Minibinder mutations against a SnoaL-like domain-containing protein

The target is a SnoaL-like domain-containing protein, and the sequence used here may be one domain of it. The binder is a helical miniprotein of 79 residues.

Target sequence: MLYSYIVEKSIRQSFDHINNHRWDAAVKALAPHVHHRVSGAHALGGERHDKEALRRWFQRFGRVLPTLRLTVNHIWVKGWPWHTTVFAQWDGTATLLNGDTSYVNRGLHMFTLRWGRVYAIEEFFDSQAAARGLAAQGASGLEEAVAEQIVS

Starting binder sequence: MTEEEIEEAAMEAYGDKTKPDEQRELAKEAIDASEEEEEENGEPNEEIKELREKLIEKLKNGEPIDKSILVLLGMKIIQ

In silico complex, binder last:
Amino acid sequence: MLYSYIVEKSIRQSFDHINNHRWDAAVKALAPHVHHRVSGAHALGGERHDKEALRRWFQRFGRVLPTLRLTVNHIWVKGWPWHTTVFAQWDGTATLLNGDTSYVNRGLHMFTLRWGRVYAIEEFFDSQAAARGLAAQGASGLEEAVAEQIVS
Amino acid sequence: MTEEEIEEAAMEAYGDKTKPDEQRELAKEAIDASEEEEEENGEPNEEIKELREKLIEKLKNGEPIDKSILVLLGMKIIQ
């Protein structure tokens, strides 16, 4: 289906922007009141309900896990321009500031799109691994890695 | 994107049940979305303008809304 291919290509491009810390490009397709949800009691958790708060979240994300590489394995697209649901499954790897090369994660992003704008993003991943990795980054001097959640 | 690819996408969309009232509301949503895209990025490409004008004319005239126009406009907005 041509529509789903175009959507998949756009989503893969968004992950490429994230991997290269191109935050302005990463937030370009977000609706002004985008709902972003990440489970877990850690500095990257909680919910944002606006594009500018999510931009700050991405900036934090890049500062606290600067070497994190997300590899997208599979994308599923369902629906049409007026309501599209996307699932993107990925693996994540990083080297922590303390030299630990064994940080790994895996997860699923769920996107809701309407007319090319992202209205909702929910992230599901190993929150225990994420919390341990962020604690290690905080212990290495990245205080933001253990700061209060950016919520809106 | 070729016309054949566009027709294939429209044919695959036939499984999505869309009643005339829903078609008219979707057309209004599509028009609004294309205008919002224009506000953010300046003048839209000519294909978006042509599709938007076609939808507006169909709404004005009470004509049936072709689902393929809605899908095409959505694809162009994403691109």

The site on the target includes Leu2, Tyr3, Ile6, Val7, Ser10, Lys28 and Lys51 in helices, Arg117 on a strand, and Trp80, Pro81, Trp82, Trp115 and Gly116 in loops. All structures and effects on binding described here are computed, and none has been checked by experiment.

Each mutant is made from, and compared with, the best design so far, called the template. Mutations always refer to the binder.

1. A30E changes an alanine in helix 2 that rests against the target's Trp115. The mutant is predicted to bind far more weakly. It has no reliable modelled pose, so its contacts are unknown. A methyl group lets a helix lie close to an indole ring, and a longer, charged glutamate probably suits neither the space nor the nonpolar surface.

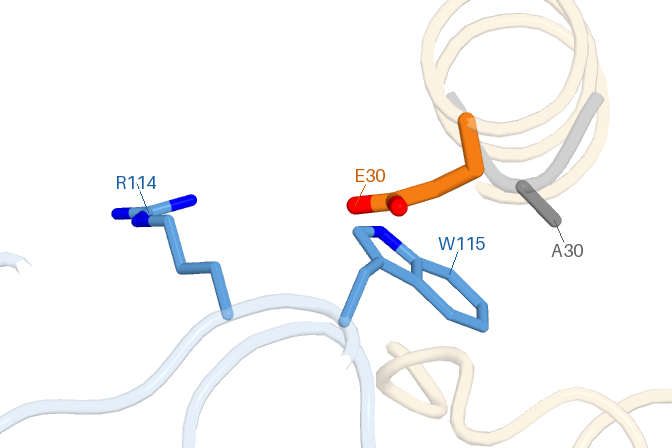
A30E laid onto the template's pose near target Arg114 and Trp115, with the old side chain gray, the new one orange and target residues blue. Here and below, any dashes link polar atoms that lie close in one sampled model; a bond that most other predictions lack is treated as absent in the text.

2. A30D/E40L replaces the same alanine along with Glu40, further down helix 2, which forms a salt bridge with target Arg117. The pair is predicted to be severely damaging, and the binder cannot be placed with confidence. Aspartate would again put a charge beside Trp115, while leucine cannot pair with arginine. The first mutant makes position 30 a plausible culprit, but either change could contribute.

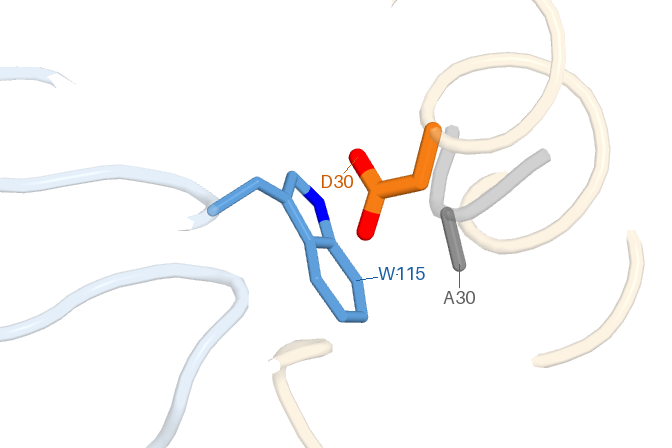
A30D laid onto the template's pose beside target Trp115.

3. K76P alters a lysine in helix 4 that has no lasting contact with the target. The mutant scores far below the template and yields no dependable pose. Proline lacks a backbone amide hydrogen and tends to break helices. It may therefore displace the binder's neighboring Met75, Ile77 and Ile78, all of which touch the target.

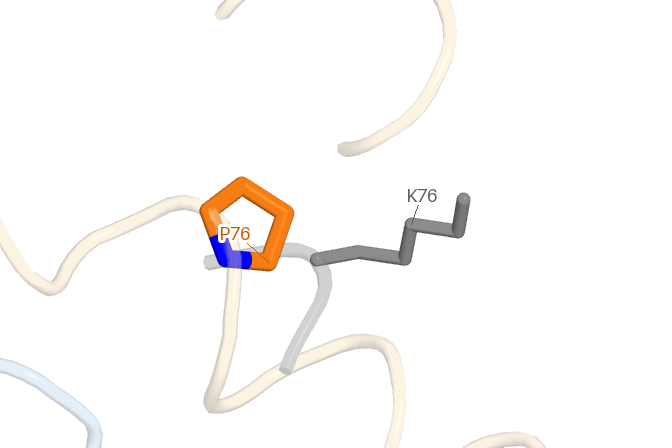
K76P, with no target residue near enough to be drawn.

4. I77V removes one carbon from a helix 4 side chain that lies against target Trp115. The modelled interface deteriorates sharply. Val77 still reaches Trp115, but the binder shifts, and its Tyr14 takes over from Ala13 in touching target Trp80. The shorter side chain may fill the space less well, although the contacts alone do not explain so large a loss.

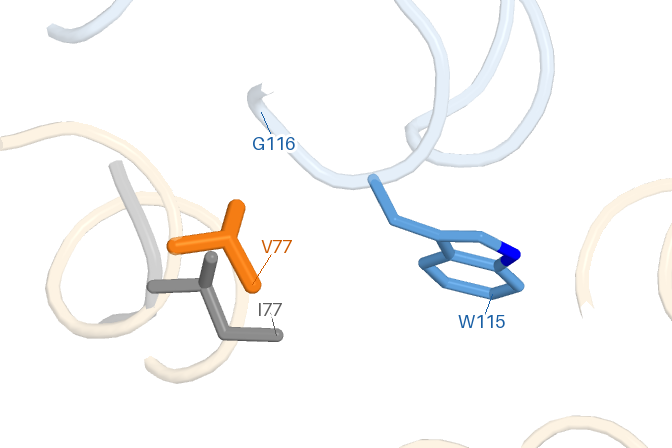
I77V beside target Trp115 and Gly116.

5. L70G/V71A changes two neighbors in helix 4. Leu70 sits against target Trp82 and Trp115, and Val71 against Trp80 and Trp82. The mutant underperforms by a wide margin in silico, and no convincing complex emerges. Together the mutations strip nonpolar surface from beside all three tryptophans, and glycine may also loosen the helix. Their separate costs are unknown.

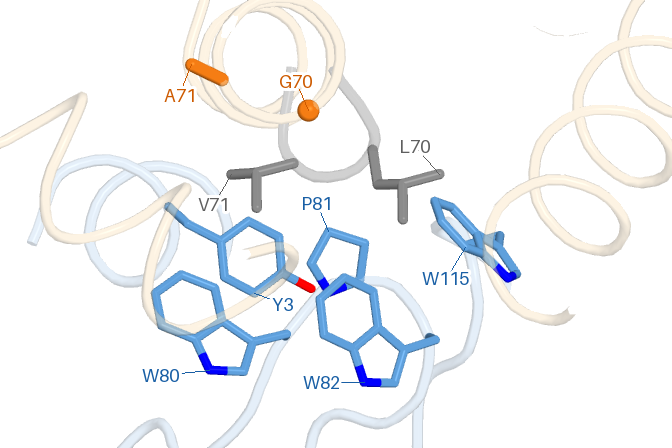
L70G/V71A laid onto the template's pose among target Tyr3, Trp80, Pro81, Trp82 and Trp115.

6. L26R replaces a helix 2 leucine that leans on target Trp82. Predicted binding is much weaker, and the pose is uncertain. Arginine can stack favorably on tryptophan, but it needs the right geometry and water or polar partners for its charge. This position may offer neither.

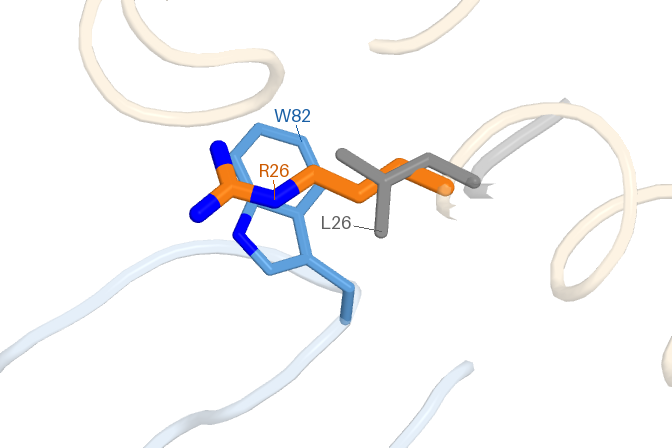
L26R laid onto the template's pose beside target Trp82.

7. L26I/V71G changes Leu26, which touches target Trp82, and Val71, which touches Trp80 and Trp82. The mutant scores well below the template. Ile26 keeps Trp82 and adds Trp115, but Gly71 only grazes Pro81 and Trp82, and the binder's Leu70 loses Trp115. The missing valine side chain is a likely cause, though isoleucine's different shape may also matter.

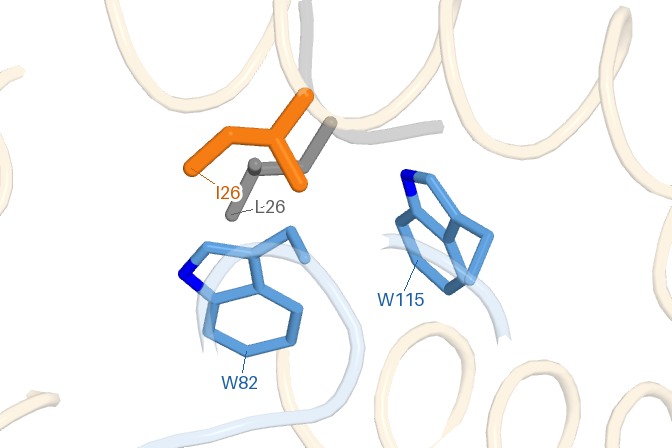
L26I beside target Trp82 and Trp115.

8. I77L exchanges the isoleucine against target Trp115 for its isomer. The mutant is predicted to bind more tightly and becomes the template. Leu77 has the same partner, so any gain probably lies in fit or helix stability. Leucine branches further from the backbone and favors helices more than isoleucine or valine does, which is consistent with the order of these three residues here.

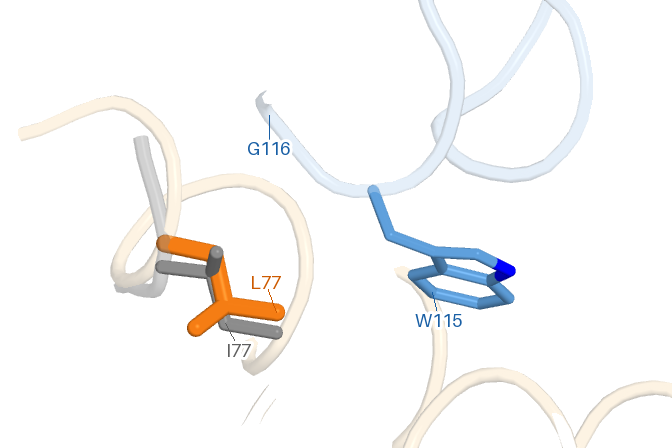
I77L beside target Trp115 and Gly116.

9. E36W/V71F introduces two aromatic rings. Glu36 in helix 2 has no persistent target partner, while Val71 touches target Trp80 and Trp82. The mutant underperforms the I77L template in silico. Trp36 reaches the target's Ala31, Pro32 and Arg117, and Phe71 meets Tyr3, Trp80 and Pro81 but loses Trp82. The added contacts may not make up for a poorer fit among the tryptophans, but this pair cannot show which mutation is responsible.

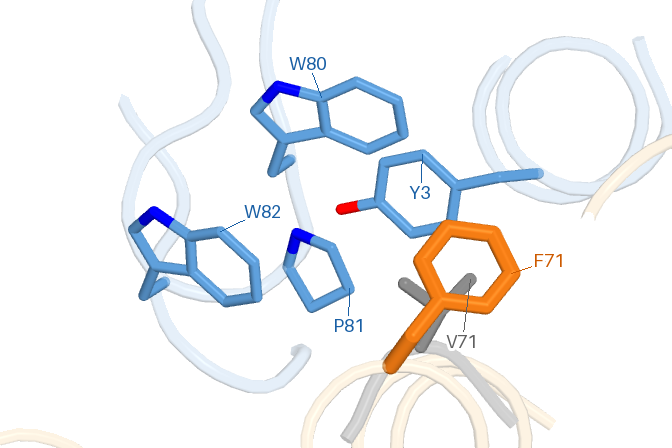
V71F among target Tyr3, Trp80, Pro81 and Trp82.

10. E40V/L70I replaces the glutamate paired with target Arg117 and the leucine against Trp82 and Trp115. The modelled interface deteriorates. Val40 only brushes Arg117, whereas Ile70 retains both tryptophans. The lost salt bridge is the most visible explanation, although both new residues branch close to the backbone and may suit their helices less well.

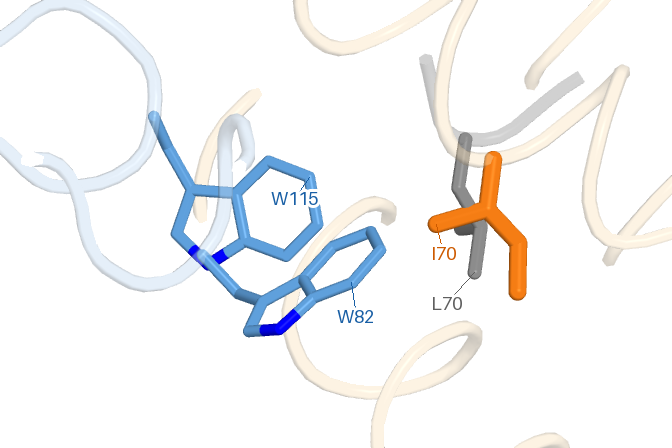
L70I beside target Trp82 and Trp115.

11. A13E changes a helix 1 alanine that, in this template, makes only glancing contact with target Trp80. The mutation is predicted to be tolerated, with no clear gain, and is not kept. Glu13 lies against Trp80, while the binder's Ile6 and Tyr14 pick up target Leu2 and Trp82, respectively. The binder's Glu36 gains a salt bridge to Arg117 as Glu37 loses one. Unlike position 30, this spot may be open enough for the carboxylate to stay in water.

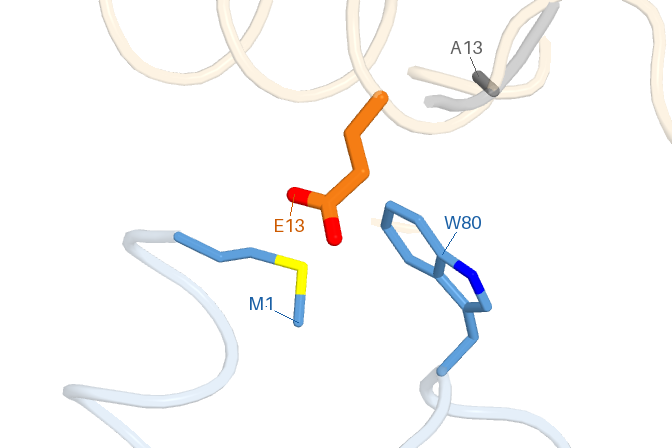
A13E near target Met1 and Trp80, with the old binder laid onto the new pose.

12. V71F, now alone, enlarges the valine that touches target Trp80 and Trp82. The mutant is predicted to bind more weakly. Phe71 contacts Tyr3 and Pro81 in place of the tryptophans, and the binder's Ile78 loses Tyr3. The ring seems too large for the valine's niche, and this mutation could by itself account for the decline in mutant 9.

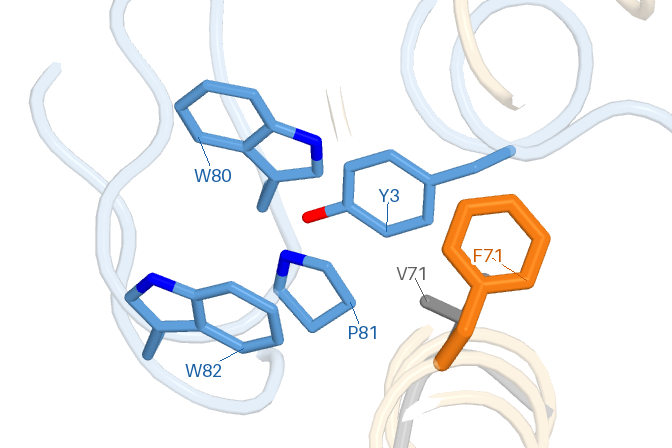
V71F on its own among target Tyr3, Trp80, Pro81 and Trp82.

13. E29T/I78F alters both main binding helices. Glu29 hydrogen-bonds to target Trp115 and lies against it, and Ile78 touches target Tyr3, Ile6 and Val7. The mutant scores below the template. Thr29 keeps the hydrogen bond but not the packing, Phe78 adds Leu113 and Gly116 to the existing partners, and the binder moves. Threonine may be too short to cover the indole, or phenylalanine may push the binder out of place.

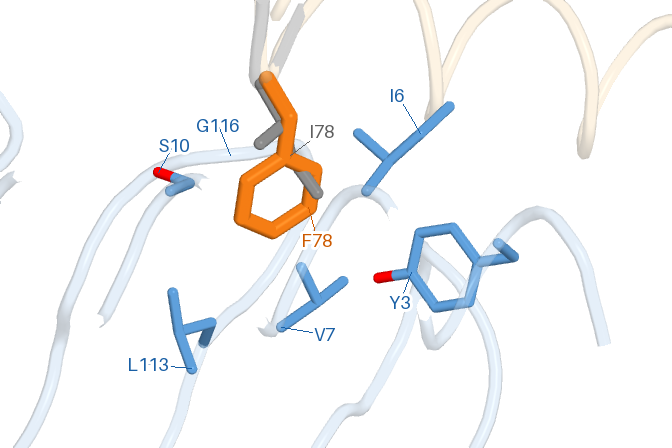
I78F among target Tyr3, Ile6, Val7, Ser10, Leu113 and Gly116.

14. Q79F replaces the binder's last residue, which sits in a loop and touches target Ile6. The mutant scores about level with the template and is not carried forward. In a shifted pose, Phe79 rests on target Ala29 and hydrogen-bonds to Ser10 through its backbone. A mobile chain end can probably trade one set of contacts for another at little cost.

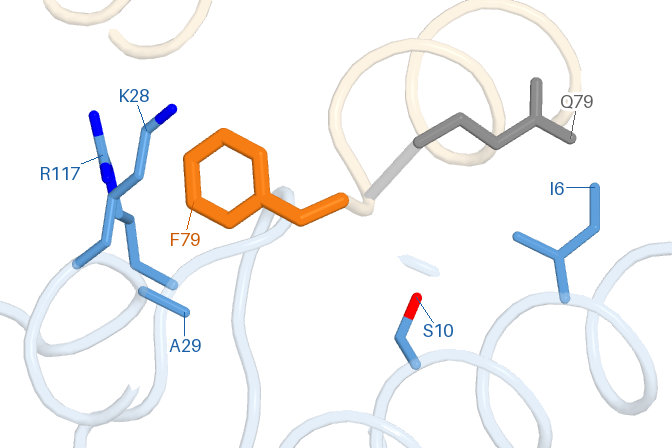
Q79F near target Ile6, Ser10, Lys28, Ala29 and Arg117.

15. E40Q/L77K removes the charge that pairs with target Arg117 and puts a charge where Leu77 meets target Trp115. The combination is predicted to be highly damaging, and the binder finds no well-defined position. Glutamine cannot form the salt bridge, and lysine may be costly to bury against the indole. Position 77 is already known to be sensitive in these models, but the two effects are not separated.

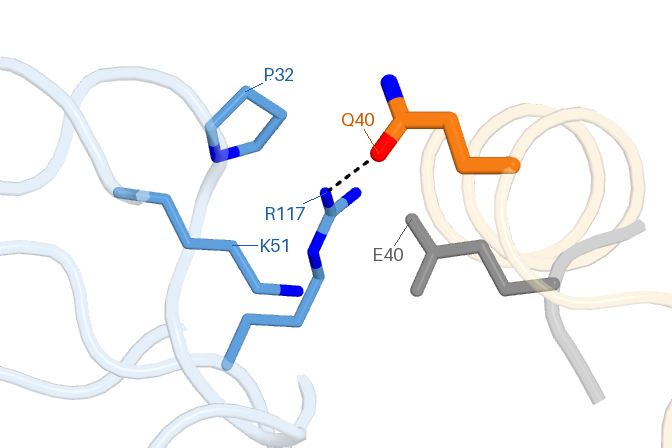
E40Q near target Pro32, Lys51 and Arg117.

16. N41A shortens a helix 2 residue in marginal contact with target Lys28 and Arg117. Predicted binding is essentially unchanged, and the template stays. Ala41 has no regular partner on the target, which suggests that the asparagine contributes little.

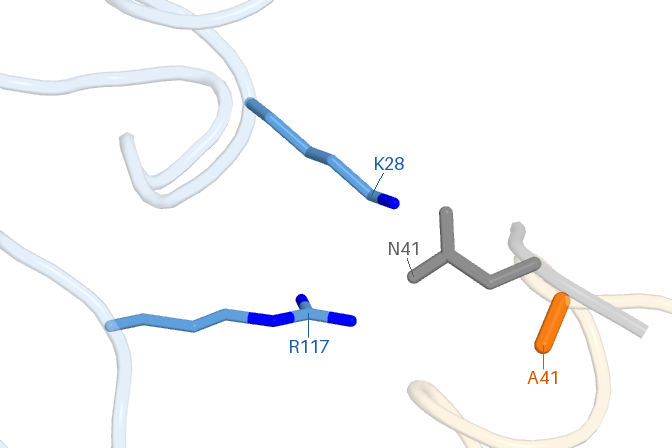
N41A near target Lys28 and Arg117.

17. E29Q/E37I removes two negative charges from helix 2. Glu29 hydrogen-bonds to and packs against target Trp115, and Glu37 forms a salt bridge with target Arg117. The mutant outperforms the template in silico and replaces it. Gln29 keeps both interactions with Trp115, Ile37 lies against Arg117, and the binder's Glu36 takes up a salt bridge to that arginine. A neutral amide may be easier to place beside the indole, and isoleucine may supply nonpolar contact while a neighbor supplies the charge. Neither mutation is tested alone, so the credit belongs to the pair.

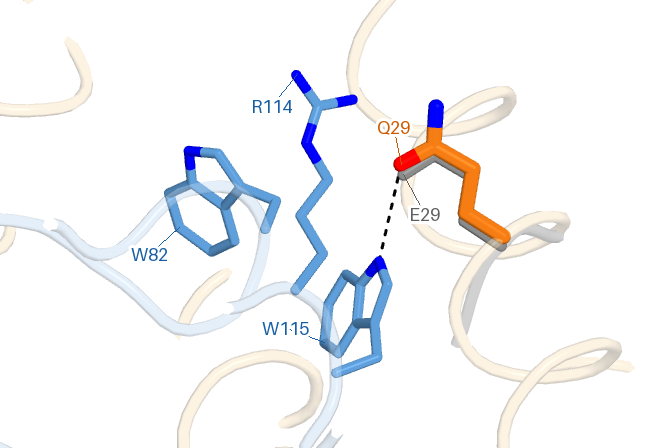
E29Q near target Trp82, Arg114 and Trp115.

The best design overall is E29Q/E37I/I77L. It scores far above the starting binder and has a confidently predicted interface.

Final binder sequence: MTEEEIEEAAMEAYGDKTKPDEQRELAKQAIDASEEIEEENGEPNEEIKELREKLIEKLKNGEPIDKSILVLLGMKLIQ

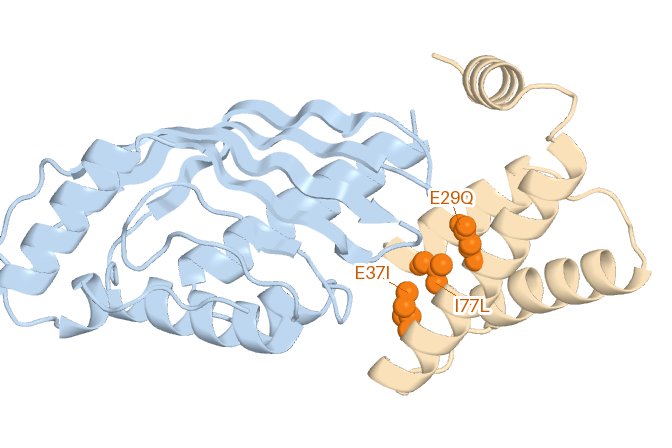
The whole final complex, with the target pale blue, the binder pale orange and the side chains that differ from the start as orange spheres.

The predictions favor a close, mostly aliphatic fit around the target's tryptophans. Trp115 is surrounded by the binder's Ala30, Ala33, Leu70 and Leu77, with Gln29 adding packing and a hydrogen bond. Binder Leu26 and Tyr14 meet Trp82, the tyrosine also through a hydrogen bond, and Val71 touches both Trp80 and Trp82. Size and branching appear to matter: leucine is the best residue tried at position 77, and valine the best at 71. Binder Met75 and Ile78 extend the nonpolar surface onto the helix carrying target Tyr3 and Ile6.

At target Arg117, the models favor acidic partners together with nonpolar contact. Binder Glu36 and Glu40 provide the salt bridges, Glu40 also reaching target Lys51, and Ile37 packs alongside. Every mutant lacking Glu40 scores lower, though each carries a second mutation. Binder positions 13, 41 and 79 accept the substitutions tried. The predictions argue against charged residues at 26 and 30, and probably at 77, against proline at 76, against trimming the side chains at 70, 71 and 77, and against phenylalanine at 71.